# A nanobody against a Roadblock/LAMTOR2 domain

The surface this nanobody covers comprises one face of a helix, neighbouring strands and the loop that follows them. It belongs to a Roadblock/LAMTOR2 domain-containing protein from Desulfuromonadales.

Target: MSAAKRFAQRITQVNGVASFVLTRSDGLVVVHNLADPDDLATTVTLAGANALAIRKTIGFSQFKYLFLPHRHGEHLLIFSLDKYFLGVQVRDDCDSAALIEEISGYLQSLLSQGRPD

Starting nanobody: QVQLQESGGGTVQPGGSLKLSCSAAPERPLPIMLMGWFRQAPGQEREFVAGIILEGGRTYYADSVKGRFTISRDNAMNAVYLQMNSVKAEDTAVYYCAADYFITPPDSEEGYDYWGQGTQVTVSS

Modelled complex:
Amino acid sequence: MSAAKRFAQRITQVNGVASFVLTRSDGLVVVHNLADPDDLATTVTLAGANALAIRKTIGFSQFKYLFLPHRHGEHLLIFSLDKYFLGVQVRDDCDSAALIEEISGYLQSLLSQGRPD
Amino acid sequence: QVQLQESGGGTVQPGGSLKLSCSAAPERPLPIMLMGWFRQAPGQEREFVAGIILEGGRTYYADSVKGRFTISRDNAMNAVYLQMNSVKAEDTAVYYCAADYFITPPDSEEGYDYWGQGTQVTVSS
Repeated sequence: MSAAKRFAQRITQVNGVASFVLTRSDGLVVVHNLADPDDLATTVTLAGANALAIRKTIGFSQFKYLFLPHRHGEHLLIFSLDKYFLGVQVRDDCDSAALIEEISGYLQSLLSQGRPD
Repeated sequence: QVQLQESGGGTVQPGGSLKLSCSAAPERPLPIMLMGWFRQAPGQEREFVAGIILEGGRTYYADSVKGRFTISRDNAMNAVYLQMNSVKAEDTAVYYCAADYFITPPDSEEGYDYWGQGTQVTVSS
């Protein structure tokens, strides 16, 4: 099983994850469980790139995540992971804060142990 | 883990038709996203035939089978079918069903972690 598949398995074990896409910062889709990832992958890549550009311009640290709530549907979370962006669609019936903490902790553990690939 | 069961293999005359079936039994509460068919003739490398993304139903075909083979699905059963029409001698092979919970572009053999045992298709007159 590839590193991308092991990453995918771990992300989908988090309670509340409906679907996800992992992209490289250049837009290449690495792994996902969506019927059609293109719109989400584009959104995740552009939003992540813009957040990095903004924090670089104003001198802030690397952003950790973006949370885009949806009133009547799945929320969108975007995480930065080295040269990758992770987009997660989150069910609205779960504790988003707990999910964010679990995913953030996992991503941090990967950065501490080496690259996630 | 996914358990895969192929059926429907056999002998068919050139120009004839045959339908292969594959059912998947996932062991996680997670939908199977990708199923496909590969084939291997004696002395040849295993090659992609057709694939389907179960949600949405988007299909993909090898150029050698386009217009002759059709992949379809039954999501309630976690099953896929390969309708083989206008078969040729070159279609003789062991046909393997494959599946995955995740999609890793580009479409290739490495994108499928779970494989069936194979079913023989023989095209002979």

All structures and binding effects here are computed predictions, not measurements. Numbering runs sequentially along each chain, without an antibody scheme.

Initially, the binder's CDR1 loop meets target T12, N33 and L34, and CDR2 meets target A35 and D36. CDR3 spans the helix and strands. Each variant is built on the incumbent, the best design so far, and compared with it.

## P29N+E55R

Q: Does P29N+E55R favour or disfavour binding?

A: It is predicted to disfavour binding. Binder position 29 makes no lasting contact as proline or asparagine, and position 55 rests against target A35 with either charge. The losses come in CDR3, where F102, T104 and P105 lose touch with target T12, K5 and V29, respectively. Perhaps the binder shifts, though neither swap can be singled out. The starting design stays.

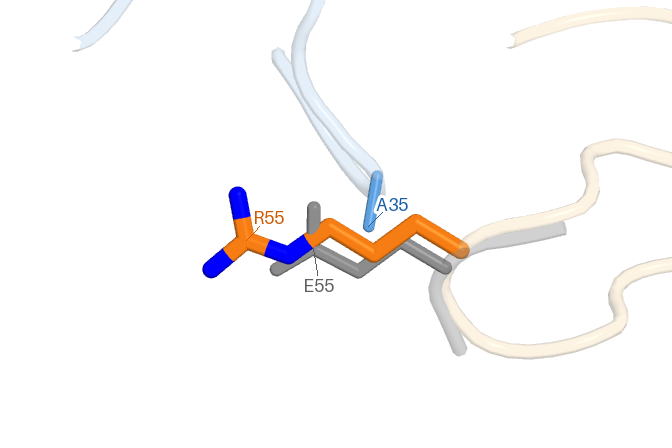
E55R beside target A35, with the old side chain gray, the new one orange and the target blue. Only one of the repeated predictions is pictured each time, with dashes for its possible hydrogen bonds; only those that persist from model to model count as bonds in the text.

## P31R+E55R

Q: What does P31R+E55R mean for target engagement?

A: Much weaker engagement is predicted, with no reliable placement of the binder. Binder P31 has no steady contact to lose, while E55 touches target A35. The proline may help shape CDR1, but the contacts do not settle this. Both swaps are dropped.

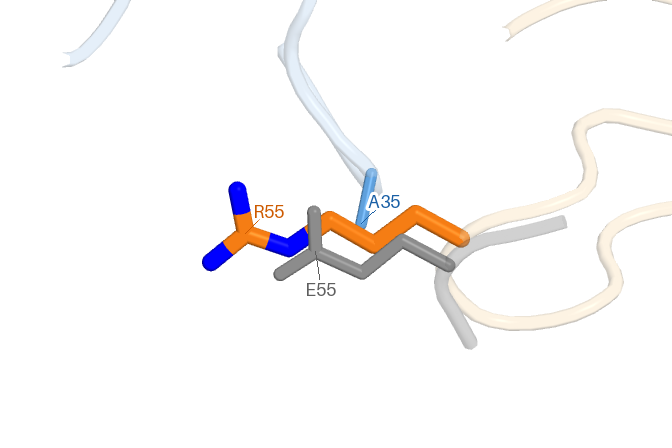
E55R with target A35.

## I53L+Y101S

Q: With I53L+Y101S, would the binder hold on more firmly?

A: No, far less firmly in the prediction, and its position becomes uncertain. In the incumbent, which stays, I53 only grazes target A35 and Y101 only grazes target N33. Either might support the binding loops more than those light contacts suggest.

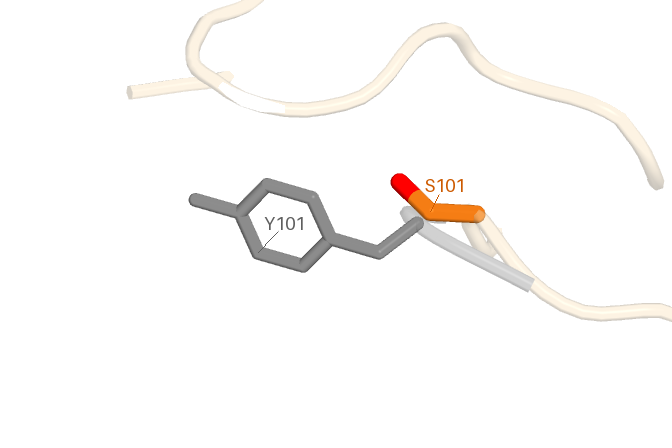
Y101S, with no target residue near enough to draw.

## M33S+E55R

Q: Does M33S+E55R affect binding?

A: It seems to: predicted binding improves, and this variant becomes the incumbent. Binder M33 lies against target N33 and L34, whereas the small, polar serine merely brushes N33. R55 keeps the contact with target A35, and binder D113 now nestles against target K5, already its salt-bridge partner.

Less bulk at position 33 may let CDR3 settle better. E55R also appears in two losing variants, which points toward M33S without isolating it.

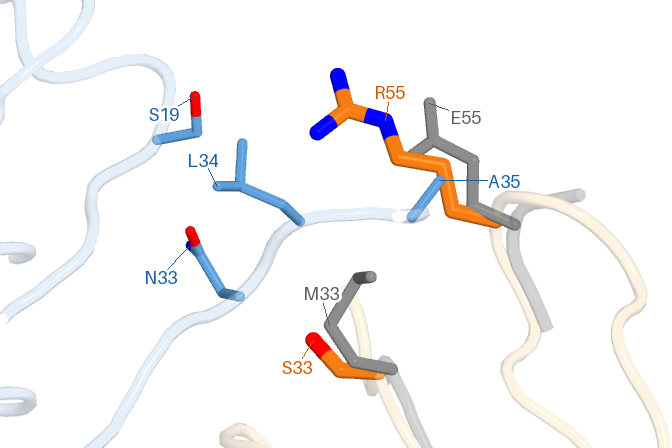
M33S and E55R with target S19, N33, L34 and A35.

## L34I+P106V

Q: Should L34I+P106V go into affinity maturation?

A: No; it is expected to undermine binding. Neither binder position holds the target steadily, before or after. Nearby, however, T104 loses target K5 and P105 loses target V29, so replacing the rigid P106 may alter the path of CDR3.

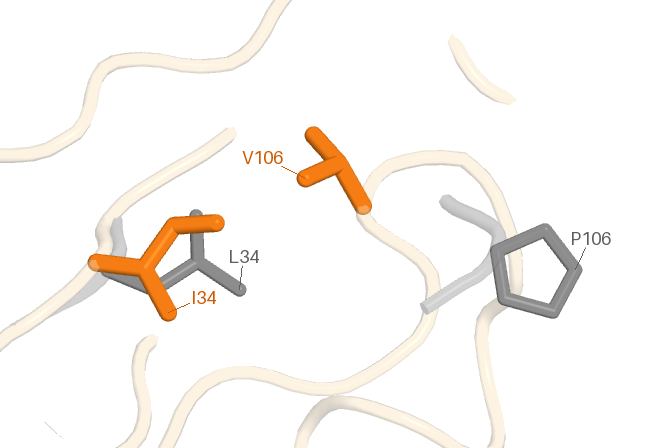
L34I and P106V, with no target residue within drawing range.

## L34I+P105S

Q: Is binding favoured or disfavoured by L34I+P105S?

A: It is favoured in the model, and both swaps join the incumbent. Binder position 34 still has no steady contact, and serine gives up the proline's contact with target V29 without gaining another. The contacts therefore do not explain the gain. Since the previous variant shares L34I, we can say that P105S suits this background better than P106V does.

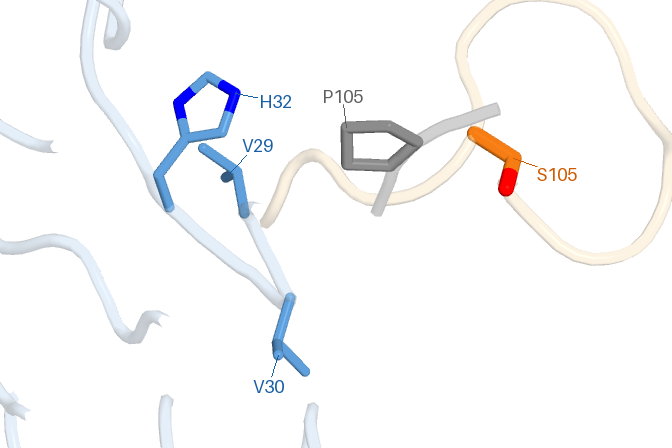
P105S with target V29, V30 and H32.

## D100W+I103L

Q: How is engagement likely to respond to D100W+I103L?

A: It is predicted to weaken greatly, and no dependable complex emerges. Tryptophan replaces the charge that pairs binder D100 with target K5 by a bulky ring. Binder I103 lies against target H32, their backbones hydrogen-bonded. Leucine could keep that bond, so D100W is the likelier culprit, though it is not tested alone. The incumbent stands.

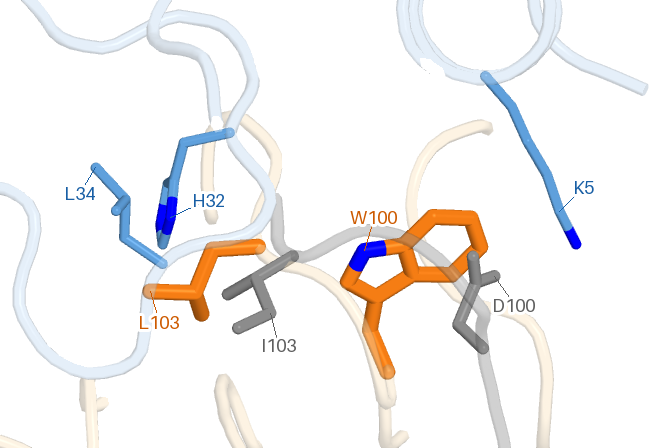
D100W and I103L with target K5, H32 and L34.

## T104L+D113E

Q: Would T104L+D113E give a firmer grip?

A: No, the modelled grip is looser, and the pair is set aside. Leucine keeps the threonine's contact with target V31 and also reaches K5. Glutamate, however, loses the aspartate's salt bridge to K5 and touches target M1 instead. The charge is unchanged, so side-chain length may matter here.

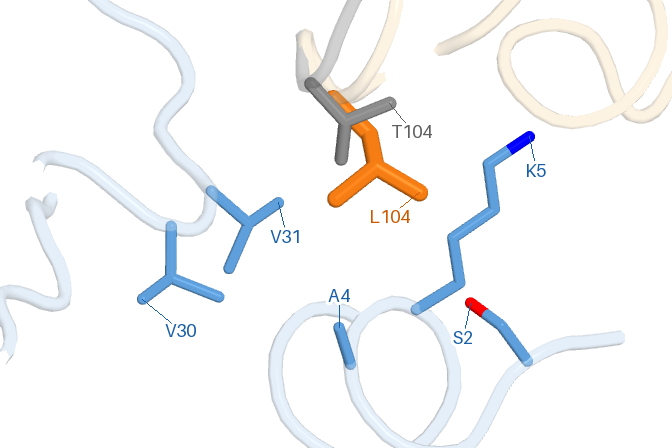
T104L with target S2, A4, K5, V30 and V31.

## T104S+Y112D

Q: Does T104S+Y112D make a difference to binding?

A: Apparently so: computed binding weakens sharply, leaving the bound arrangement unclear. Serine lacks the methyl group that may help binder T104 fit against target V31. Binder Y112 only skims target K5, but its ring could brace CDR3. Neither swap is kept.

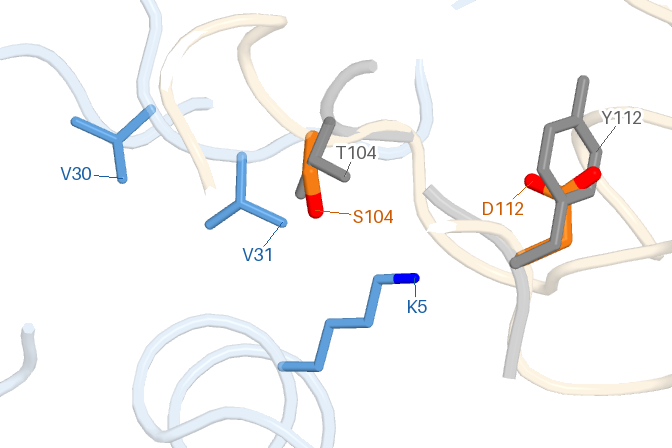
T104S and Y112D with target K5, V30 and V31.

## R55K+F102H

Q: Does R55K+F102H belong in affinity maturation?

A: No; predicted binding suffers badly. Lysine retains the contact with target A35 and adds a hydrogen bond to the backbone of target N33. Binder F102 sits among target K5, A8, Q9, T12 and F20, and histidine loses K5 and T12. The smaller, more polar ring probably fills this space between helix and strand less well.

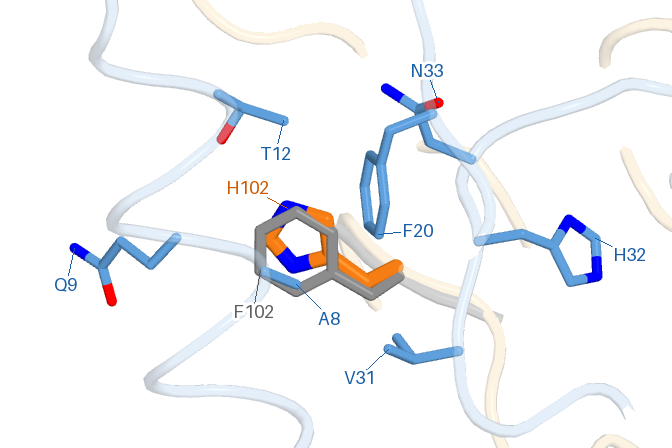
F102H with target A8, Q9, T12, F20 and neighbours.

## F102L+D113N

Q: Does F102L+D113N work for or against binding?

A: Strongly against, by prediction, with no trustworthy docking. Leucine keeps binder position 102 hydrophobic but lacks the broad ring that meets target F20 and the helix. Neutral asparagine cannot replace the salt bridge from D113 to target K5. Either loss could matter, and the incumbent remains.

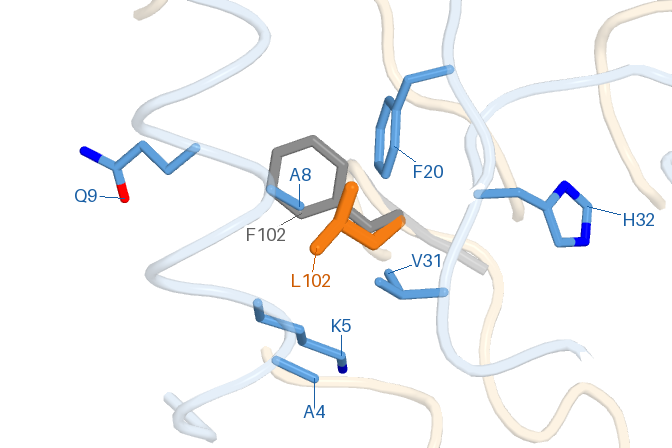
F102L overlaid on the earlier design's pose, with target K5, A8, Q9, F20 and neighbours.

## L30Q+F102Q

Q: What would you predict for engagement after L30Q+F102Q?

A: Far weaker engagement is expected, and the binder cannot be placed with assurance. Binder L30 and F102 both touch target T12. Polar glutamines would plausibly be harder to bury there than these nonpolar side chains. The variant is discarded.

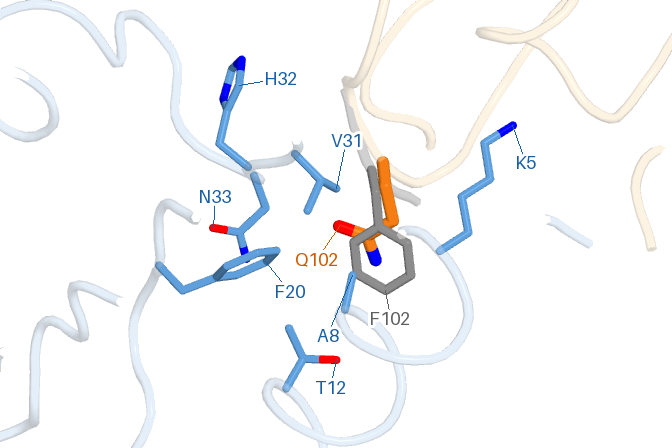
F102Q with target K5, A8, T12, F20 and neighbours.

## R28M+G56V

Q: Would a binder carrying R28M+G56V hold the target more tightly?

A: No, much less tightly as modelled, so the incumbent stays. Binder position 28 grazes target Q9 either way, while valine makes fuller contact with target A35 than glycine does. These contacts leave the drop unexplained. One possibility is that CDR2 needs a backbone shape that glycine adopts more easily.

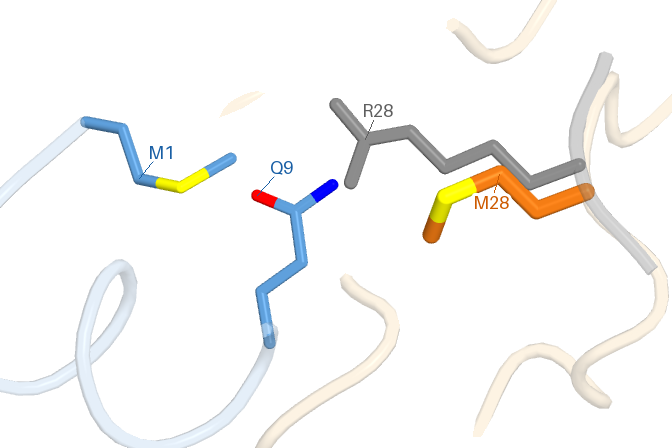
R28M with target M1 and Q9.

## I53W+F102G

Q: Is binding altered by I53W+F102G?

A: It seems so: predicted binding falls steeply, and no convincing complex forms. Glycine removes the entire side chain that binder F102 sets against the target's helix and F20. Tryptophan adds bulk where I53 lightly touches target L34 and A35, and may crowd that loop. Neither swap carries forward.

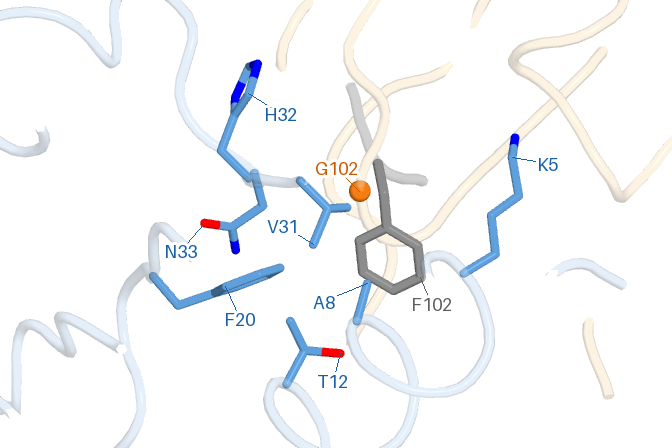
F102G with target K5, A8, T12, F20 and neighbours.

## I53M+D100E

Q: Should affinity maturation take up I53M+D100E?

A: No; it severely undermines computed binding. Yet methionine makes fuller contact with target A35 than isoleucine does, and glutamate preserves the salt bridge from binder position 100 to target K5. The contacts do not account for the result, although the longer side chains might strain the fit.

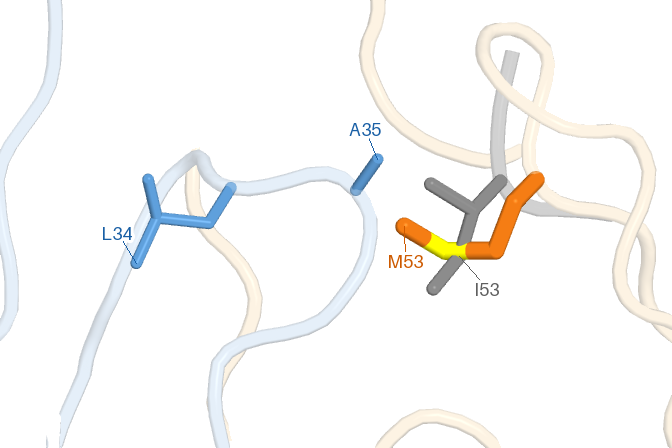
I53M with target L34 and A35.

## F102L+G111M

Q: Does F102L+G111M help or hinder binding?

A: It is predicted to hinder binding greatly, with the binder's placement unresolved. Leucine again removes the ring beside target F20. Binder G111 hydrogen-bonds to target K5 through its backbone, and adding a side chain may distort that geometry. The effects cannot be separated, and the incumbent holds.

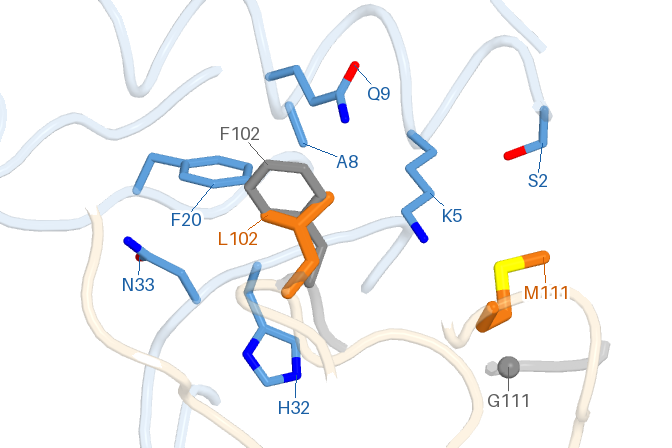
F102L and G111M with target K5, A8, Q9, F20 and neighbours.

## What this target wants

The best design is M33S+L34I+E55R+P105S, predicted to bind far better than the start, with a confidently modelled interface.

Final nanobody: QVQLQESGGGTVQPGGSLKLSCSAAPERPLPISIMGWFRQAPGQEREFVAGIILRGGRTYYADSVKGRFTISRDNAMNAVYLQMNSVKAEDTAVYYCAADYFITSPDSEEGYDYWGQGTQVTVSS

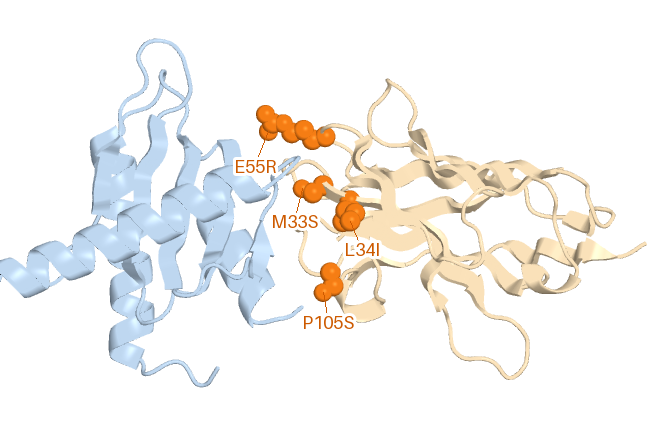
The final complex, with the target pale blue, the binder pale orange and changed side chains as orange spheres.

The predictions favour an interface carried by CDR3. Phenylalanine at binder position 102 spans the target's helix and F20. Aspartates at 100 and 113 pair with target K5, which also bonds to the backbone of binder G111. The branched I103 and T104 meet target H32 and V31, with I103 adding a backbone hydrogen bond. At the edges, nonpolar L30 covers target T12 and R55 rests on target A35. Small serines are favoured at binder positions 33 and 105, each alongside a partner swap, despite touching the target less.

The predictions argue against shrinking F102 or making it polar, lengthening or neutralising the aspartates, replacing I53, or adding side chains at G56 and G111. Because every swap comes paired, these cautions are inferences, best supported at F102.